# Editing a minibinder against RecR

The target is recombination protein RecR from Pseudomonadota.

Target sequence: MRDLLDVKRDPATLCVVEAPVDVMAIEQSASFRGHYYVLMGHLSPIDGIGPEQLGLDALCERFDAGEINEVILATNPTVEGEATAYYISERARSAEITVSRIAHGVPLGGELEYTDANTLAHALSGRTVMRE

Starting binder sequence: QLEEKLKKFFEKYGKYFAKVIYKRLDEKLKENGIDEKVDFSSKPNYKELYLYYQELLEALKKKDKKKIKELIKILNQ

All structures and binding changes described here are computed predictions, not measurements.

## Step 1: lysine 19 to proline

Predicted binding holds with lysine 19 changed to proline. In the binder's first helix, Lys19 rests against target Tyr86, which proline only grazes, and binder Tyr16 also loses its contact with target Ala83. Neither contact appears to contribute much here. The starting sequence remains the working design.

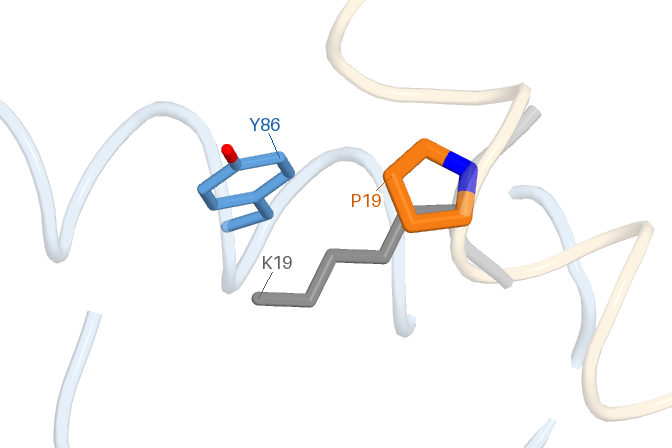
Lysine 19 to proline beside target Tyr86, with the old side chain in gray, the new one in orange and the target in blue. Each close-up shows one of several predicted models, with close polar atoms joined by dashes; the text counts only contacts that most of the models share.

## Step 2: tyrosine 16 to alanine

The tyrosine 16 to alanine mutant is expected to bind far less avidly than the working design. Binder Tyr16, in the first helix, lies against target Ala83, Tyr86, Tyr87 and Glu90 and hydrogen bonds to Glu90 and Arg91. With alanine, the binder cannot be placed reliably on the target, which suggests that the ring and its hydroxyl act as an anchor. Tyr16 stays.

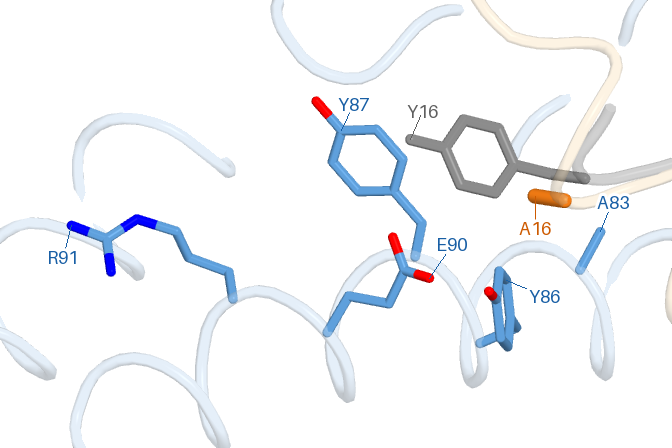
Tyrosine 16 to alanine, with target Ala83, Tyr86, Tyr87, Glu90 and Arg91.

## Step 3: leucine 6 to methionine

The leucine 6 to methionine variant shows improved predicted binding. Leu6, early in the binder's first helix, touches Pro45 and Ile46 in a target loop. Methionine keeps only Pro45, while binder Phe9 gains a contact with target Leu43. The flexible, unbranched side chain may let the helix settle better against this nonpolar loop. Met6 joins the working design.

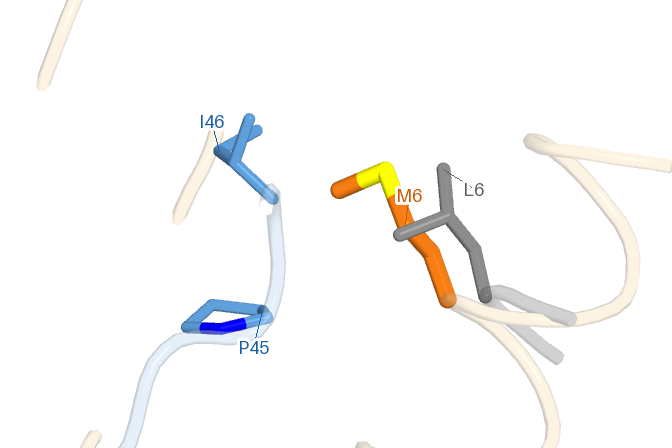
Leucine 6 to methionine, with target Pro45 and Ile46.

## Step 4: tyrosine 53 to methionine

Modelled binding worsens with tyrosine 53 changed to methionine. Tyr53 reaches from the binder's second helix to target Val79, whereas methionine finds no lasting contact. Binder Tyr16 also loses target Ala83, and binder Arg24 loses its salt bridge to target Glu82. The ring may both cover Val79 and steady the neighbouring helix. The edit is dropped.

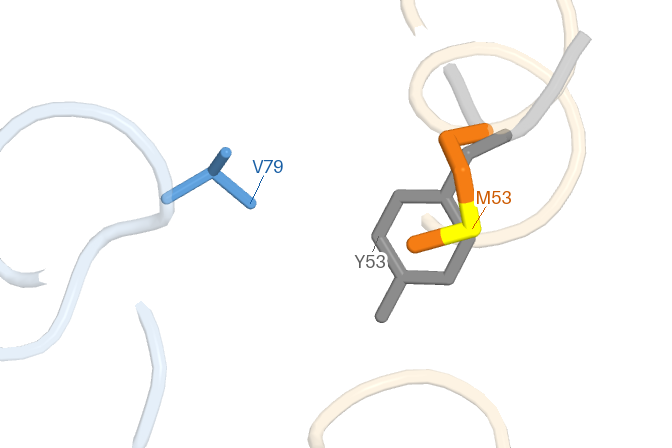
Tyrosine 53 to methionine, with target Val79.

## Step 5: valine 20 to histidine

The valine 20 to histidine mutant is predicted to bind less avidly than the working design. Val20, in the binder's first helix, fits among target Val79, Glu82, Ala83 and Tyr86, and histidine retains only Glu82. Gains elsewhere, including a hydrogen bond from binder Gln54 to target Glu80, do not compensate. The site seems to suit a compact nonpolar side chain better than a polar ring, and Val20 stays.

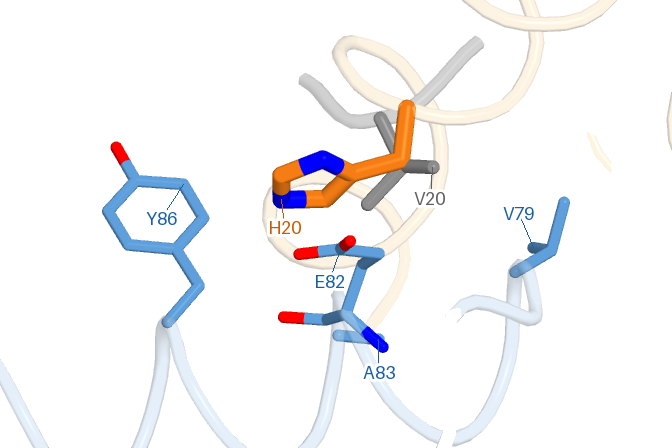
Valine 20 to histidine, with target Val79, Glu82, Ala83 and Tyr86.

## Step 6: aspartate 39 to lysine

The aspartate 39 to lysine variant shows improved computed binding. Position 39 lies in a binder loop, and neither side chain makes steady contact with the target, so the contacts do not explain the gain. Lys39 is carried forward alongside Met6.

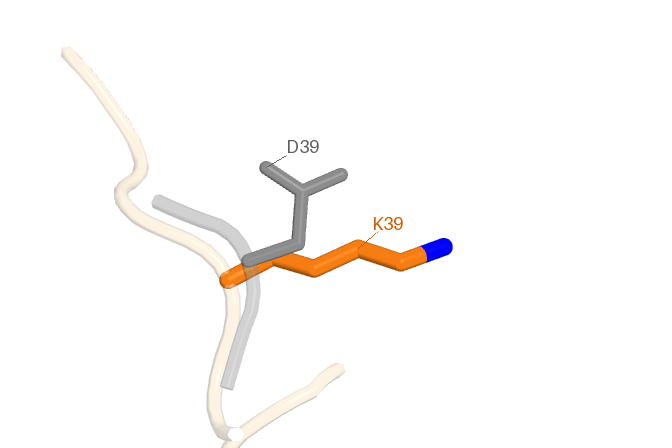
Aspartate 39 to lysine, with no target residue near enough to be drawn.

## Step 7: leucine 2 to isoleucine, lysine 5 to proline, phenylalanine 9 to methionine, arginine 24 to tryptophan

Predicted binding worsens with these four edits to the binder's first helix. Positions 2 and 5 lose their glancing contacts with the target loop. Met9 keeps target Pro45 but trades Leu43 and Ser44 for Gly48, Ile49 and Gly50. Trp24 leans on target Leu108, giving up arginine's hydrogen bond to the Pro77 backbone, its packing against Thr78 and Val79, and its salt bridge to Glu82.

Losing those polar links could be costly, as could placing proline in a helix, but the effects cannot be separated. None of the edits is kept.

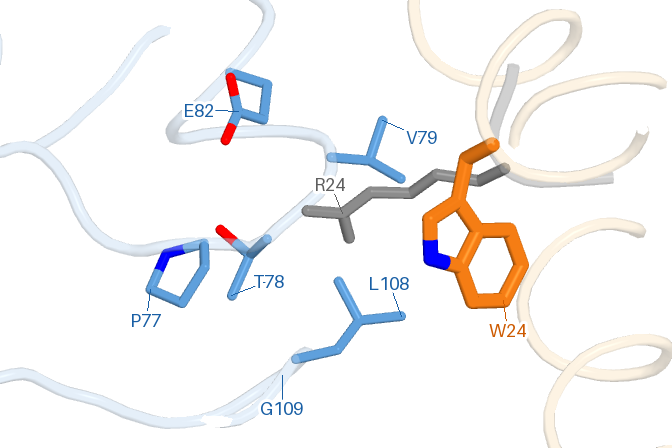
Arginine 24 to tryptophan, with target Pro77, Thr78, Val79, Glu82 and Leu108.

## Step 8: phenylalanine 9 to tyrosine, lysine 19 to glutamate, valine 20 to methionine, lysine 28 to glutamate

This mutant is expected to bind far less avidly than the working design. All four edits lie in the binder's first helix. Tyr9 loses target Leu43 but hydrogen bonds to the backbone of Ser44 and Ile49. Glu19 gives up lysine's contacts with target Tyr86 and Glu132. Met20 keeps target Glu82 and exchanges Val79 and Ala83 for Tyr86, while position 28 still only brushes target Leu108.

The new glutamates may be unwelcome near an acidic target surface, and methionine may fit poorly, though no single cause is isolated. The working design is unchanged.

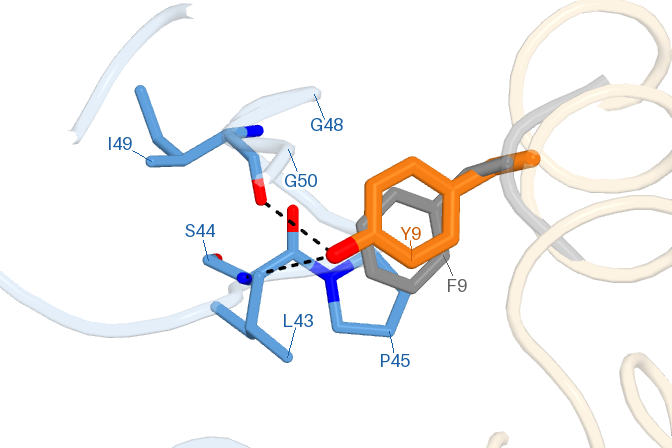
Phenylalanine 9 to tyrosine, with target Leu43, Ser44, Pro45, Gly48 and Ile49.

## Step 9: phenylalanine 9 to tryptophan, isoleucine 21 to tyrosine, lysine 47 to phenylalanine, isoleucine 68 to valine

This variant shows improved predicted binding. Binder Trp9 keeps target Leu43, Ser44 and Pro45, extends to Gly48 and Ile49, and hydrogen bonds to the Ile49 backbone. Binder Tyr21 touches target Val79 as isoleucine does. Positions 47 and 68, in the binder's second and third helices, have no stable target contact before or after. Meanwhile, binder Arg24 loses its salt bridge to target Glu82, and binder Tyr50 leaves target Pro45 and Ile46.

The broad indole ring covering more of the loop is a plausible reason for the gain, but the credit belongs to the set. All four edits enter the working design.

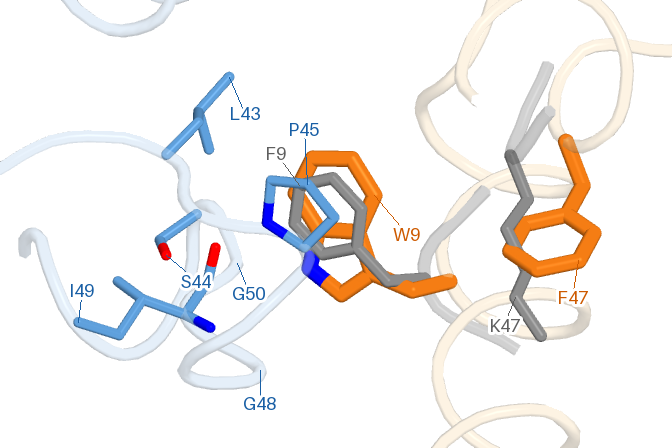
Phenylalanine 9 to tryptophan and lysine 47 to phenylalanine, with target Leu43, Ser44, Pro45, Gly48 and Ile49.

## Step 10: tyrosine 13 to serine

Modelled binding worsens sharply with tyrosine 13 changed to serine. Tyr13, in the binder's first helix, lies against target Pro51, which serine hardly reaches. Aromatic rings pack well against proline, and the size of the loss suggests that this small patch matters. Tyr13 stays.

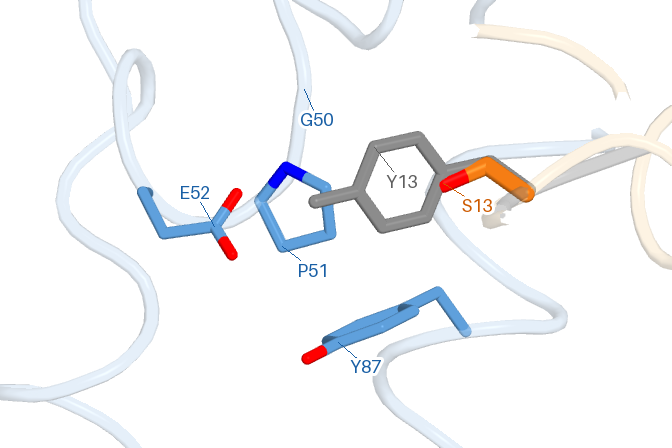
Tyrosine 13 to serine, with target Gly50, Pro51, Glu52 and Tyr87.

## Step 11: lysine 19 to arginine

The lysine 19 to arginine mutant is predicted to bind about as well as the working design. Arginine preserves the contact with target Tyr86, touches Glu132 and hydrogen bonds to its backbone, but also approaches the like charge of target Arg93. These effects may cancel, or the position may simply matter little, as the earlier proline suggests. Lys19 is retained.

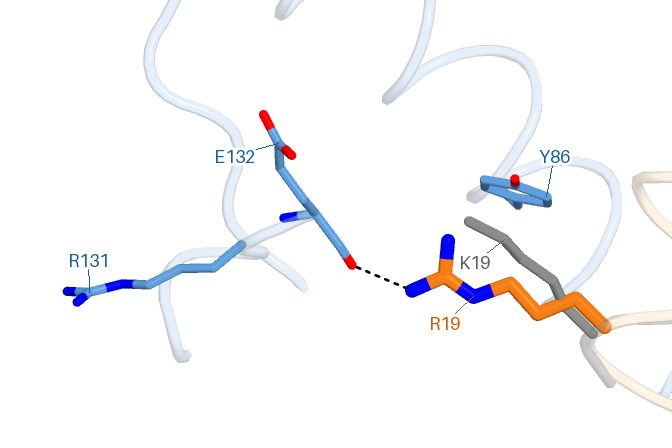
Lysine 19 to arginine, with target Tyr86, Arg131 and Glu132.

## Step 12: leucine 2 to asparagine, phenylalanine 17 to arginine, valine 20 to serine, arginine 24 to leucine

This variant shows greatly reduced computed binding, and no dependable bound arrangement emerges. In the working design's first helix, Leu2 only skims target Ile46, but Phe17 and Val20 both cover target Val79 and Ala83, and Arg24 hydrogen bonds to the backbone of target Pro77. Putting polar side chains on that nonpolar patch is a likely cause, although the edits are not separated here. All four are discarded.

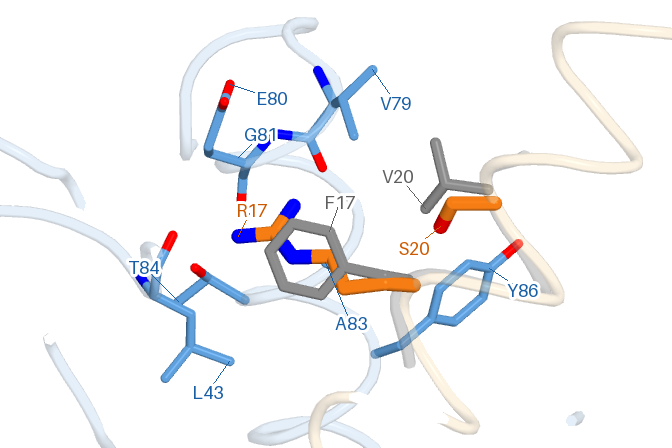
Phenylalanine 17 to arginine and valine 20 to serine, overlaid on the earlier design's pose, with target Leu43, Val79, Glu80, Ala83 and Tyr86.

## Step 13: phenylalanine 17 to valine

Predicted binding falls steeply with phenylalanine 17 changed to valine. Binder Phe17 spans Leu43 and Pro45 in the target loop and Val79, Glu80 and Ala83 in the target helix. Valine makes only faint contact with Val79 and Ala83. Being nonpolar is apparently not enough without the reach to bridge both surfaces. Phe17 stays.

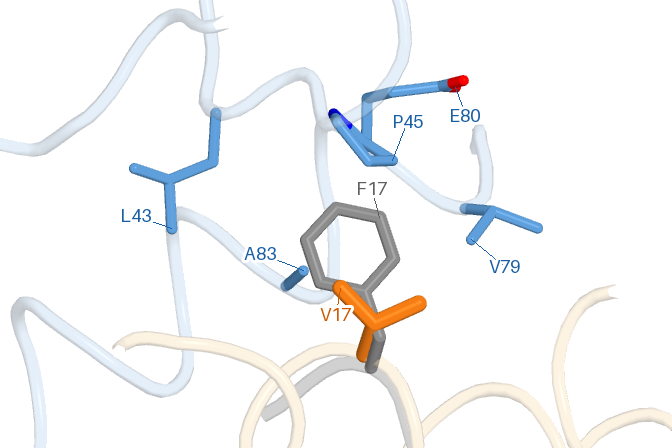
Phenylalanine 17 to valine, with target Leu43, Pro45, Val79, Glu80 and Ala83.

## Step 14: tyrosine 16 to arginine

The tyrosine 16 to arginine mutant is expected to bind far less avidly than the working design. Without tyrosine's packing and hydrogen bonds along the target helix, the binder's position becomes uncertain. Arginine could in principle pair with target Glu90, but it lacks the aromatic ring and would bring positive charge near target Arg91. Length and hydrogen bond donors seem to be no substitute, and the edit is dropped.

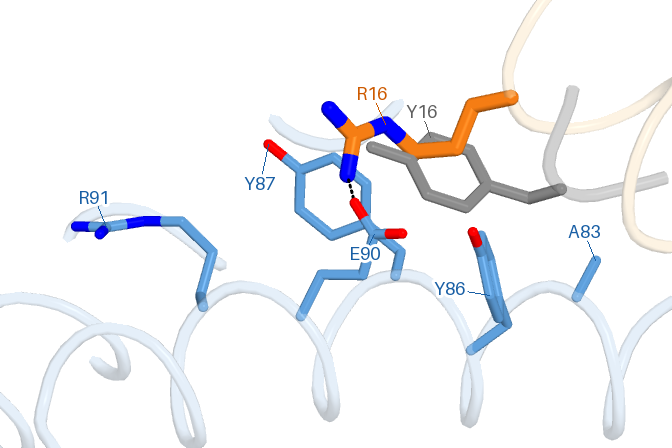
Tyrosine 16 to arginine, with target Ala83, Tyr86, Tyr87, Glu90 and Arg91.

## Step 15: phenylalanine 10 to serine, valine 20 to tyrosine, lysine 23 to tyrosine, arginine 24 to lysine

This variant shows much weaker predicted binding and cannot be positioned with confidence. In the working design's first helix, Phe10 rests on target Pro45, Val20 nestles against the target helix, Lys23 grazes target Tyr86, and Arg24 meets target Pro77 and Val79. Serine may uncover Pro45 and Tyr20 may crowd its site, but the blame cannot be assigned to one edit. None is kept.

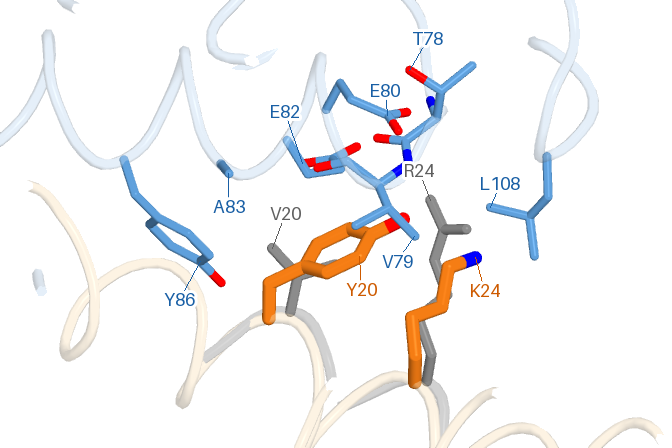
Valine 20 to tyrosine and arginine 24 to lysine, overlaid on the earlier design's pose, with target Thr78, Val79, Glu82, Ala83 and Tyr86.

## Step 16: tyrosine 16 to asparagine

Modelled binding worsens greatly with tyrosine 16 changed to asparagine. Asparagine still touches target Ala83, Tyr86 and Tyr87, but loses the packing against Glu90 and the hydrogen bonds to Glu90 and Arg91. New contacts from binder Arg24 to the target Thr78 backbone and from binder Tyr53 to target Val79 do not make up for this. Taken with alanine and arginine, the result points to a need for tyrosine's combination of ring and distant hydroxyl. Tyr16 stays.

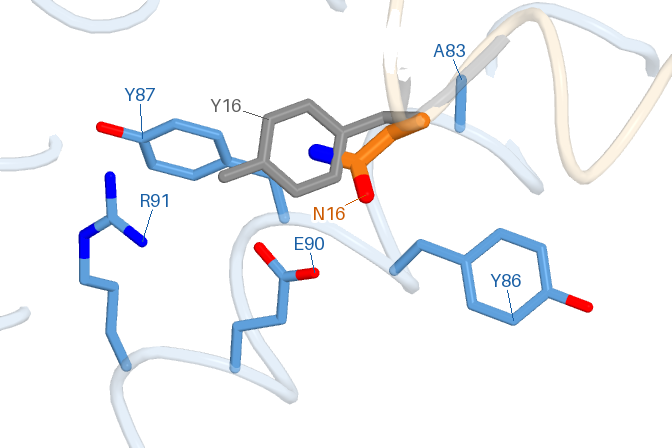
Tyrosine 16 to asparagine, with target Ala83, Tyr86, Tyr87, Glu90 and Arg91.

## The final design and what RecR wants from a binder

The best design is the one from step 9, predicted to bind far better than the start and with a confidently modelled interface. It carries Met6, Trp9, Tyr21, Lys39, Phe47 and Val68.

Final binder sequence: QLEEKMKKWFEKYGKYFAKVYYKRLDEKLKENGIDEKVKFSSKPNYFELYLYYQELLEALKKKDKKKVKELIKILNQ

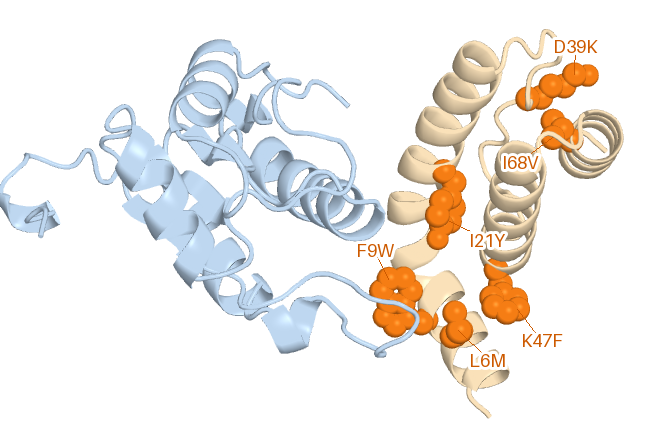
The final complex, with the target in pale blue, the binder in pale orange and the side chains that differ from the start as orange spheres.

The predictions favor a binder helix that lays aromatic side chains across the target's Leu43 to Pro51 stretch and its Val79 to Arg91 helix. The clearest preferences are binder Tyr13 against target Pro51, binder Tyr16 hydrogen bonding to target Glu90 and Arg91, and binder Phe17 bridging loop and helix. Beside them, a compact nonpolar residue such as valine suits binder position 20.

On the binder, the predictions also favor methionine at 6, tyrosine over methionine at 53 and, for reasons the contacts do not reveal, lysine at 39. Trp9, Phe10, Tyr21 and Arg24 extend the interface, though their support comes only from combined edits. Position 19 tolerates both proline and arginine.

The changes to avoid are shrinking the central aromatic residues, replacing Tyr16 with arginine and, probably, putting bulky or polar residues at binder position 20. Extra hydrogen bonds elsewhere do not rescue predicted binding when these central contacts are disturbed.